# Editing a minibinder against a bacterial cupin

The target is a bacterial cupin type-1 domain-containing protein.

Target sequence: MSNPLSITFDDDGAIPNSPLPLLVYRNAVSPNPAAIERLFAANHWPPAWRDGVHPFHHFHSTAHEVLGVARGEVSVLFGGPSGEVLTVKAGDVVVVPAGVAHCNQRQSPDLLIVGAYPDNGPDPDLCRGRPEDHDAAKQAVAAVPLPGADPVEGKDGALPRLWR

Starting binder: QLSPAERARREAAWQRVKFPVSIFYRERLPEVRRRIRRLRRELRRARRRNRRRRRRLAARAAQAVRQFRWLQREYERVRERFSAFYQRHFGQ

Backbone model:
Amino acid sequence: MSNPLSITFDDDGAIPNSPLPLLVYRNAVSPNPAAIERLFAANHWPPAWRDGVHPFHHFHSTAHEVLGVARGEVSVLFGGPSGEVLTVKAGDVVVVPAGVAHCNQRQSPDLLIVGAYPDNGPDPDLCRGRPEDHDAAKQAVAAVPLPGADPVEGKDGALPRLWR
Amino acid sequence: QLSPAERARREAAWQRVKFPVSIFYRERLPEVRRRIRRLRRELRRARRRNRRRRRRLAARAAQAVRQFRWLQREYERVRERFSAFYQRHFGQ
């Protein structure tokens, strides 16, 4: 089984990002919101919402996040203003480590994303990357527990291997 | 057909209306889910001995579950309205 795309983003002084890689699984799930929710829940990432990605740079300092694209497509700038734009579409999954910023650049009209968080950690906050908040956010990111299972591939999947 | 600049302006306006609505539901739903989890834990601890407390906890949990389901349905309806508007005005 091939590894997902794996990208790290450096701390830019305002946005902590993470030494853990962002993971992208292409065409890895059924493009159906209920099916994605069942898969994430079975892998101990209970689904929290169905929506899109906010159009401003943001990150969660308290929780890792998985995004499963159920419908449509979106281009997201990950890692802050100097990061990387990735386009993901129905059937794709992105695992966003705590601290890694993301910002919607462009989307299809029918975009629907299932968002979920691991059940072994706190609920997510919402951080905008203010420089005065950086040190506290970086400290919070470092304290987020590693999930025991990959949201797509389960306990023996790529995430436990790549997030060490 | 819209120019790129006009499309960008209209998409930004749509996002300005949609974003506060998305934030409201995405903050409220976990709060209600945490309340349900708390009430169910308390109900398990208040088993057979305390029937009055058990009835109160069960009623509060049931109310919270109804609120959660209502919020989920409202969120889905609102999101679909935003998506339909986007399709009519920006879709191809």
């Amino acid at each position: 089984m091939s590894n997902p795309l794996s990208i790290t983003f450096d701390d830019d002084g305002a946005i902590p990002n993470s030494p853990l890689p962002l993971l992208v699984y292409r065409n890895a799930v059924s493009p159906n919101p209920a099916a994605i929710e069942r898969l994430f829940a079975a892998n101990h990432w209970p689904p929290a919402w169905r929506d899109g990605v906010h159009p401003f740079h943001h990150f969660h300092s308290t929780a890792h996040e998985v995004l499963g694209v159920a419908r449509g497509e979106v281009s997201v700038l990950f890692g802050g203003p100097s990061g990387e734009v990735l386009t993901v579409k129905a059937g794709d999954v992105v695992v966003v480590p705590a601290g890694v910023a993301h910002c919607n650049q462009r989307q299809s009209p029918d975009l629907l994303i299932v968002g979920a968080y691991p059940d072994n950690g706190p609920d997510p906050d919402l951080c905008r990357g203010r420089p005065e908040d950086h040190d506290a956010a970086k400290q919070a990111v470092a304290a987020v527990p590693l999930p025991g299972a990959d949201p797509v591939e389960g306990k023996d999947g790529a995430l436990p291997r790549l997030w060490r | 057909q819209l120019s790129p600049a006009e499309r960008a302006r209209r998409e930004a306006a749509w996002q300005r209306v949609k974003f506060p609505v998305s934030i409201f539901y995405r903050e409220r739903l976990p709060e209600v889910r945490r309340r349900i989890r708390r009430l169910r834990r308390e109900l398990r601890r208040a088993r057979r001995r305390n029937r009055r407390r058990r009835r109160r906890l069960a009623a509060r949990a049931a109310q919270a579950v109804r609120q959660f389901r209502w919020l989920q349905r409202e969120y889905e309806r609102v999101r679909e309205r935003f998506s339909a508007f986007y399709q009519r005005h920006f879709g191809q």

Binding was never measured, and every structure and outcome here is a computed prediction.

## Candidate 1

The binder's Ile23 rests against target His54, while its Arg26 touches Trp49, forms a salt bridge with Asp51 and hydrogen-bonds to the Gly52 backbone. What follows from Ile23 to His and Arg26 to Trp?

Prediction: Affinity falls, and no reliable pose emerges. Losing the charge opposite Asp51 may contribute, but either edit could be responsible.

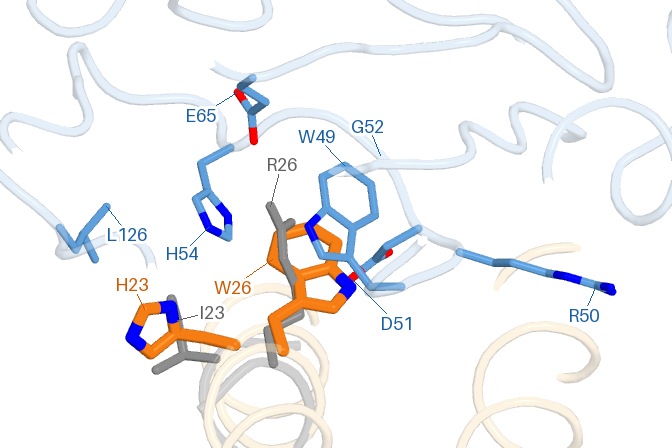
Ile23 to His and Arg26 to Trp overlaid on the baseline pose near target Trp49, Asp51 and His54, with old side chains gray, new ones orange and target residues blue. These views use one predicted model apiece and draw its polar contacts as dashes; a bond that most other predictions lack is treated as absent in the text.

## Candidate 2

Binder Ser22 hydrogen-bonds to target Asp51, and Gly91 grazes target Pro109. How do Ser22 to Thr and Gly91 to Glu fare?

Prediction: Affinity drops, with the binder's placement uncertain. Threonine keeps a hydroxyl and Gly91 contributes little, so the contacts offer no clear explanation.

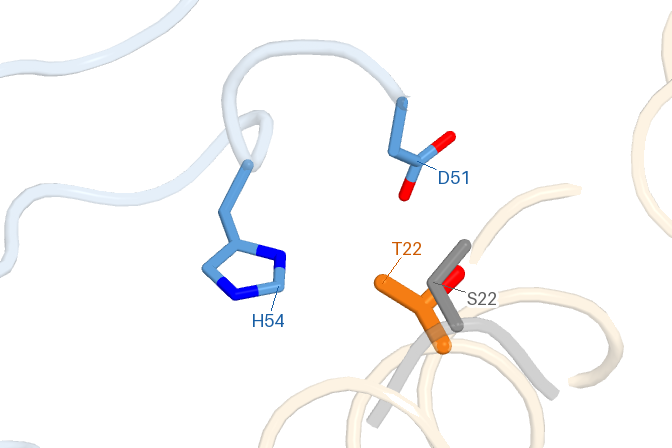
Ser22 to Thr beside target Asp51 and His54.

## Candidate 3

Binder Arg26 pairs with target Asp51, and Glu80 with target Arg71. What happens with Arg26 to His and Glu80 to Tyr?

Prediction: Affinity falls, without a dependable pose. Both edits remove a salt-bridge partner, a plausible cause.

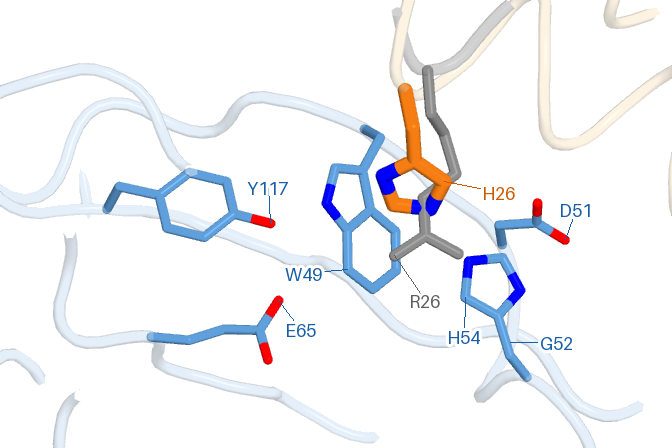
Arg26 to His overlaid on the baseline pose near target Trp49, Asp51 and Gly52.

## Candidate 4

Binder Ser83 hydrogen-bonds to the backbone of target Pro109. What does Ser83 to Leu do?

Prediction: It lowers affinity and leaves the docking in doubt. Leucine's side chain cannot hydrogen-bond, and this starting pose may need that link.

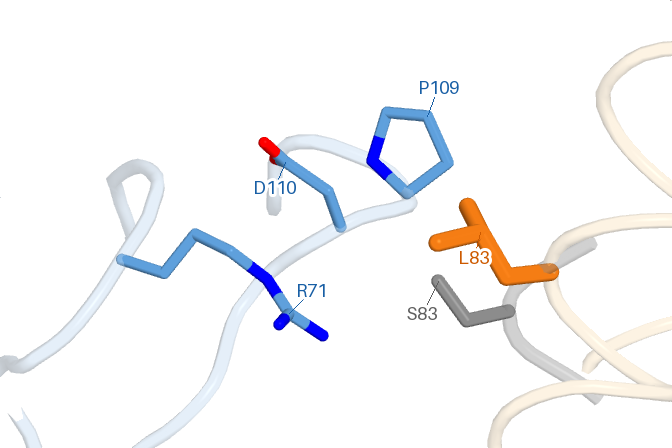
Ser83 to Leu near target Arg71, Pro109 and Asp110.

## Candidate 5

Binder Phe19 lies against target His54 and Phe56, and Arg34 forms a salt bridge with target Asp123. What comes of Phe19 to Pro and Arg34 to Asn?

Prediction: Affinity declines, and the complex cannot be modelled with confidence. Proline may disrupt the first helix, while asparagine gives up a charge.

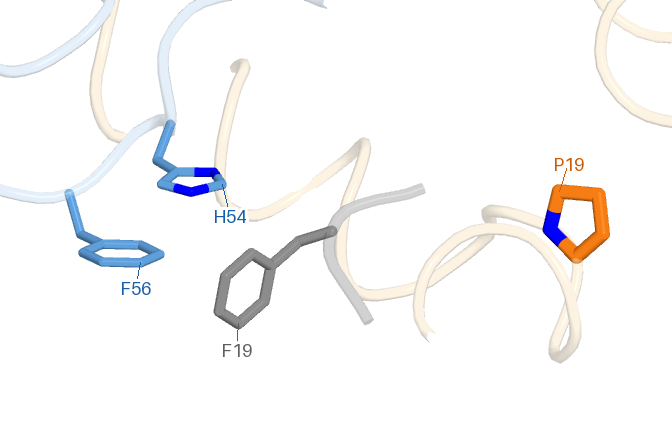
Phe19 to Pro overlaid on the baseline pose near target His54 and Phe56.

## Candidate 6

Binder Ile23 contacts target His54, and Arg33 brushes target Pro47 and Ala48. How about Ile23 to Val and Arg33 to Glu?

Prediction: Affinity falls, with no trustworthy pose. Valine may reach less well, and glutamate may be repelled by the acidic loop carrying target Asp123.

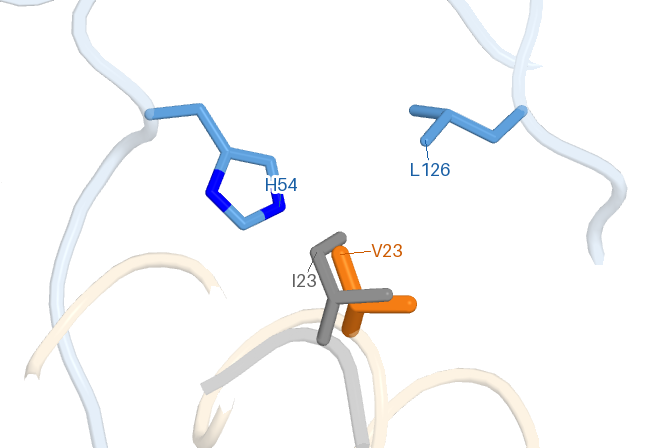
Ile23 to Val overlaid on the baseline pose near target His54 and Leu126.

## Candidate 7

Pro30, in the binder's first helix, has no lasting contact with the target. What is the effect of Pro30 to Met?

Prediction: Affinity rises sharply, making this the baseline. Met30 settles against target Ala48, Asp123 and Pro124. The pose shifts, bringing binder Leu29 onto target Trp49 and binder Arg33 onto target Pro46, though binder Lys18 loses its bridge to Asp51. Methionine probably both adds hydrophobic contact and restores a helical hydrogen bond that proline cannot donate.

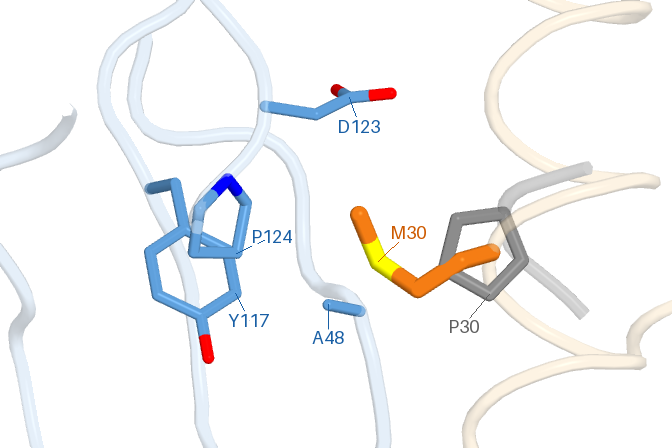
Pro30 to Met among target Ala48, Tyr117, Asp123 and Pro124.

## Candidate 8

Binder Gln15 touches target Pro55, and Tyr75 both leans on and hydrogen-bonds to target Asp51. Where do Gln15 to Trp and Tyr75 to Phe lead?

Prediction: Affinity rises, and both edits enter the baseline. Trp15 meets Pro55, Phe75 stays against Asp51 without the hydrogen bond, and binder Lys18 regains its salt bridge. Tryptophan's broad ring may suit the proline, although neither edit is tested alone.

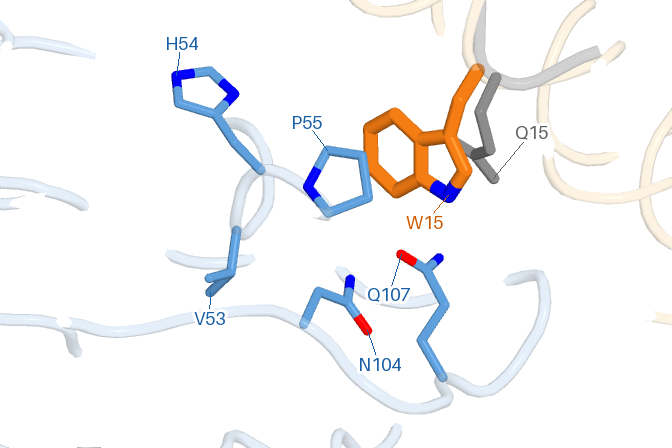
Gln15 to Trp near target Pro55, Asn104 and Gln107.

## Candidate 9

Binder Phe19 sits on target His54 and Phe56, and Ser22 hydrogen-bonds to target Asp51. What about Phe19 to Leu and Ser22 to Thr?

Prediction: Affinity holds about level, so the baseline stays. Leu19 contacts Pro55 and Phe56, while Thr22 only skims Asp51 and His54. Apparently neither the aromatic ring nor that hydrogen bond is essential here.

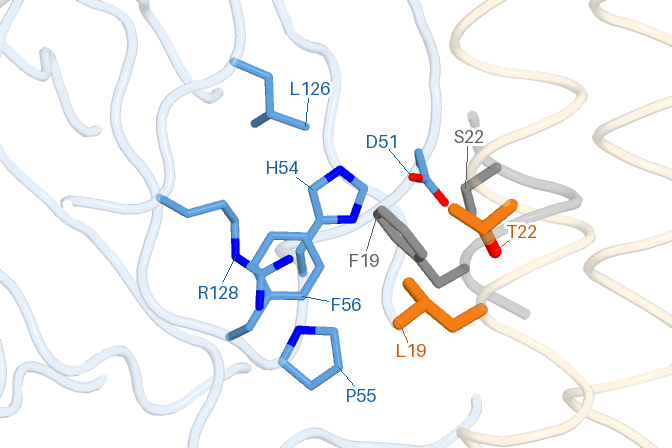
Phe19 to Leu and Ser22 to Thr near target Asp51, His54, Pro55 and Phe56.

## Candidate 10

Binder Gln72 hydrogen-bonds to target Glu37, and Phe75 covers target Asp51. How do Gln72 to Lys and Phe75 to Asp play out?

Prediction: Affinity falls. The binder moves, Lys72 finds no regular partner, and Asp75 only grazes target Arg50. A carboxylate near Asp51 probably repels it, and the bridge from binder Lys18 also disappears.

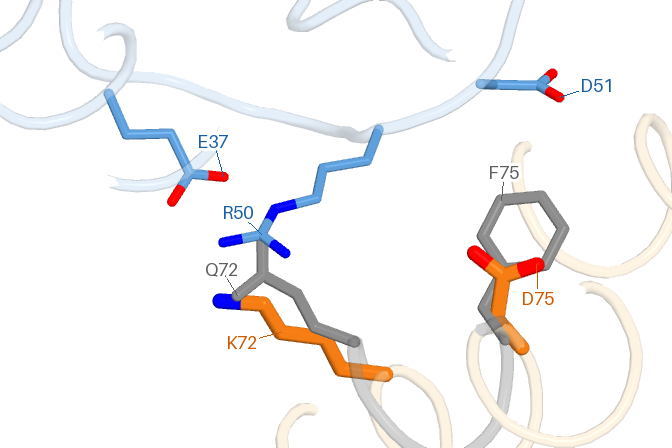
Gln72 to Lys and Phe75 to Asp near target Glu37, Arg50 and Asp51.

## Candidate 11

Binder Arg26 engages target Trp49, Asp51 and Gly52. Binder Arg33 pairs with target Asp123, touches Ala48 and hydrogen-bonds to the Pro46 and Tyr117 backbones. What results from Arg26 to Ala and Arg33 to Gln?

Prediction: A steep fall in affinity follows. Ala26 retains only Trp49, and Gln33 reaches just Pro46 and Pro47. Both salt bridges vanish, as does one from binder Arg37, likely loosening the hold on both aspartates.

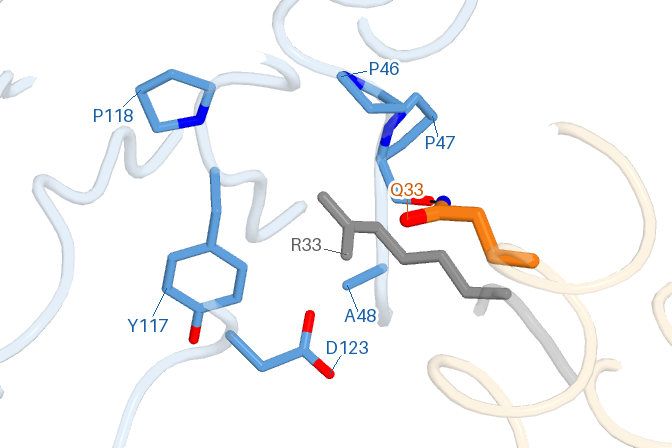
Arg33 to Gln near target Pro46, Pro47, Tyr117 and Asp123.

## Candidate 12

Binder Arg33 spans target Pro46, Ala48, Tyr117 and Asp123, whereas binder Arg51 has no regular partner. What do Arg33 to Tyr and Arg51 to Gly bring?

Prediction: Affinity rises, and the baseline takes both edits. Tyr33 keeps a hydrogen bond to the Pro46 backbone and nestles among Pro46, Pro47, Ala48, Tyr117 and Pro124. The pose shifts, moving binder Trp15 from target Pro55 to Pro109. The ring's fit in this proline-rich patch plausibly outweighs the lost salt bridge, though Gly51 could contribute without touching the target.

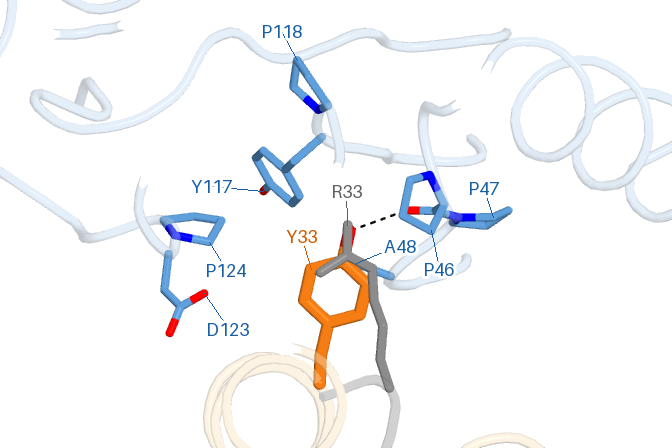
Arg33 to Tyr among target Pro46, Pro47, Ala48, Tyr117 and Pro124.

## Candidate 13

Binder Arg41 forms a salt bridge with target Asp123. How does Arg41 to Gly turn out?

Prediction: This single edit lowers affinity greatly. Gly41 loses hold of the target, and contacts rearrange as far away as binder Trp15 and Phe19. The missing charge probably matters, and glycine's flexibility may also weaken the helix.

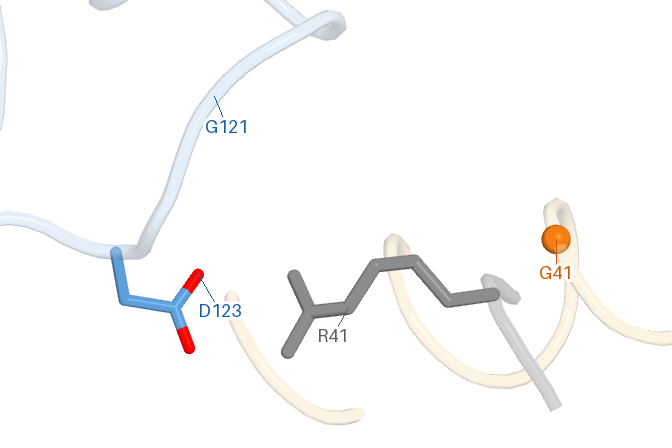
Arg41 to Gly near target Gly121 and Asp123.

## Candidate 14

Binder Phe68 rests on target Ala48, while Leu71 makes no consistent contact. What happens after Phe68 to His and Leu71 to Ile?

Prediction: Affinity goes down. His68 hydrogen-bonds to the Ala48 backbone, and Ile71 stays clear of the target. The polar bond may be a poor trade for hydrophobic cover, or isoleucine may suit the helix less.

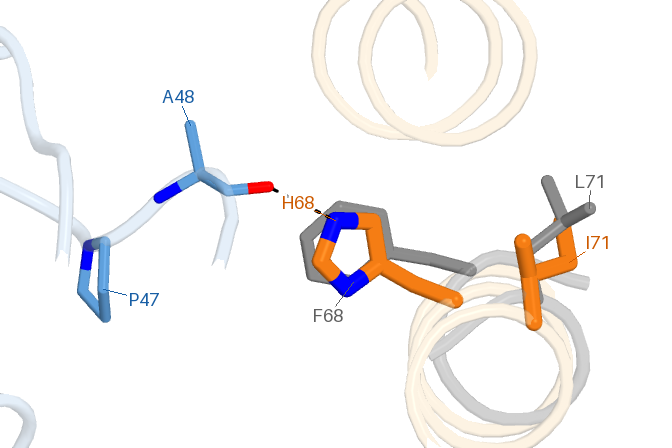
Phe68 to His and Leu71 to Ile near target Pro47 and Ala48.

## Candidate 15

Binder Arg34 contacts target Asp123 and Pro124. Binder Arg37 pairs with Asp123 and hydrogen-bonds to the Pro118, Gly121 and Pro122 backbones. What follows from Arg34 to Glu and Arg37 to Glu?

Prediction: Affinity plunges, and no credible pose remains. Glutamates likely repel Asp123, and they cannot donate hydrogen bonds to the loop's carbonyls.

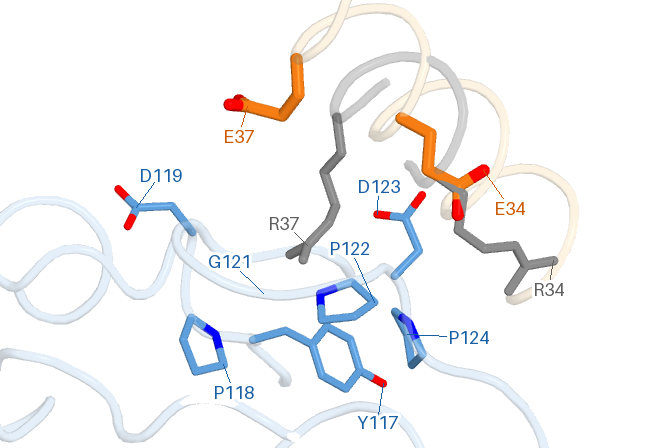
Arg34 to Glu and Arg37 to Glu by the target loop from Tyr117 to Pro124.

## Candidate 16

Binder Lys18 pairs with target Asp51, and Tyr33 fills the patch around target Pro46 and Tyr117. How do Lys18 to Gln and Tyr33 to Met compare?

Prediction: Affinity falls. Gln18 loses its partner, and Met33 touches only target Ala48. The missing charge, the missing ring or both could account for it.

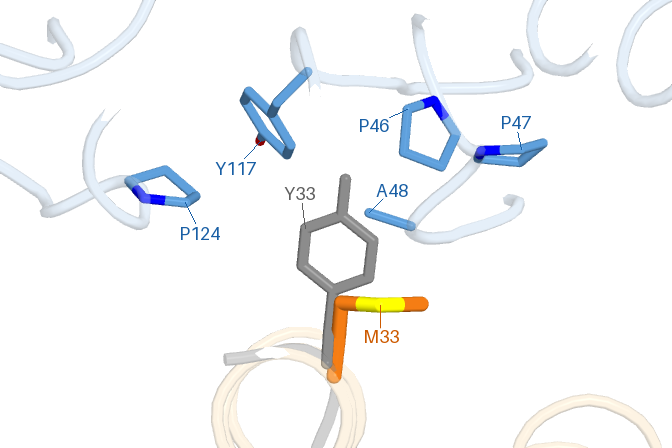
Tyr33 to Met near target Pro46, Ala48, Tyr117 and Pro124.

## Candidate 17

Binder Lys18 bridges to target Asp51, while Ser83 now lacks a stable contact. What do Lys18 to Arg and Ser83 to Leu do?

Prediction: Affinity is essentially unchanged, and neither edit is kept. Arg18 preserves the bridge, and Leu83 lies against target Pro109 and Asp110. Unlike in candidate 4, serine has no hydrogen bond to the target to lose, which may explain the tolerance.

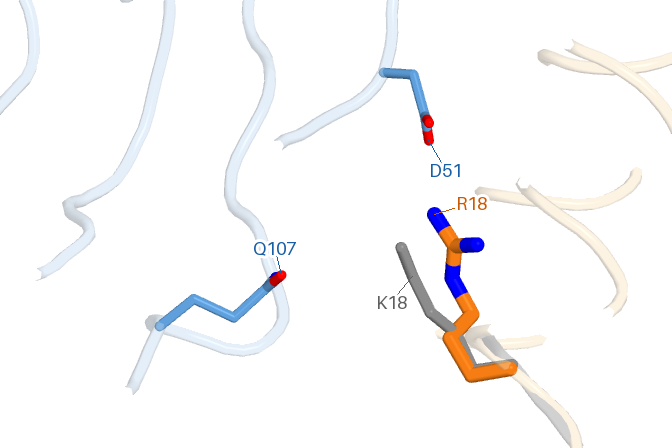
Lys18 to Arg near target Asp51 and Gln107.

## What this target wants

Candidate 12 is the best design, with a confidently modelled interface and predicted affinity far above the start. It carries Gln15 to Trp, Pro30 to Met, Arg33 to Tyr, Arg51 to Gly and Tyr75 to Phe.

Final binder: QLSPAERARREAAWWRVKFPVSIFYRERLMEVYRRIRRLRRELRRARRRNGRRRRRLAARAAQAVRQFRWLQREFERVRERFSAFYQRHFGQ

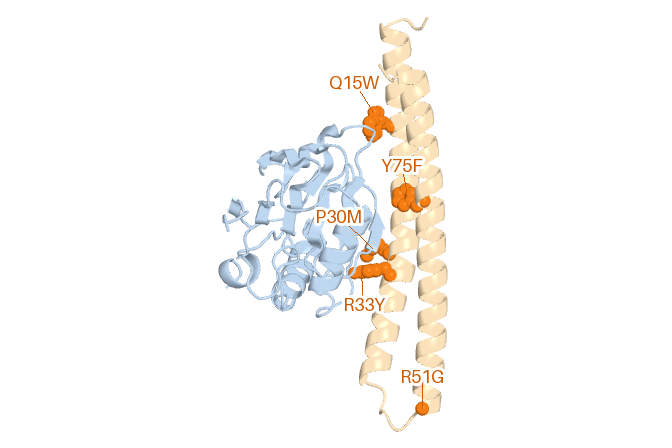
The final complex, with the target pale blue, the binder pale orange and changed side chains as orange spheres.

The predictions favor positive charge facing two target aspartates. Asp51 takes the binder's Arg26 and a lysine or arginine at 18. Asp123 and its loop take the binder's Arg34, Arg37, Arg38 and Arg41, of which only Arg41 is tested alone.

Between those sites, the predictions favor large, uncharged side chains, with binder Met30 and Tyr33 covering the patch around target Ala48, Tyr117 and Pro124. Further support appears to come from binder Trp15 on target Pro109, a hydrophobic residue at 19 by target Pro55, Phe68 on target Ala48 and Phe75 on target Asp51. Binder positions 22 and 83 look more forgiving in the later designs.

The models disfavor acidic side chains facing either aspartate, proline in the contacting stretch of the first helix, and the loss of the arginines at binder positions 26 and 41.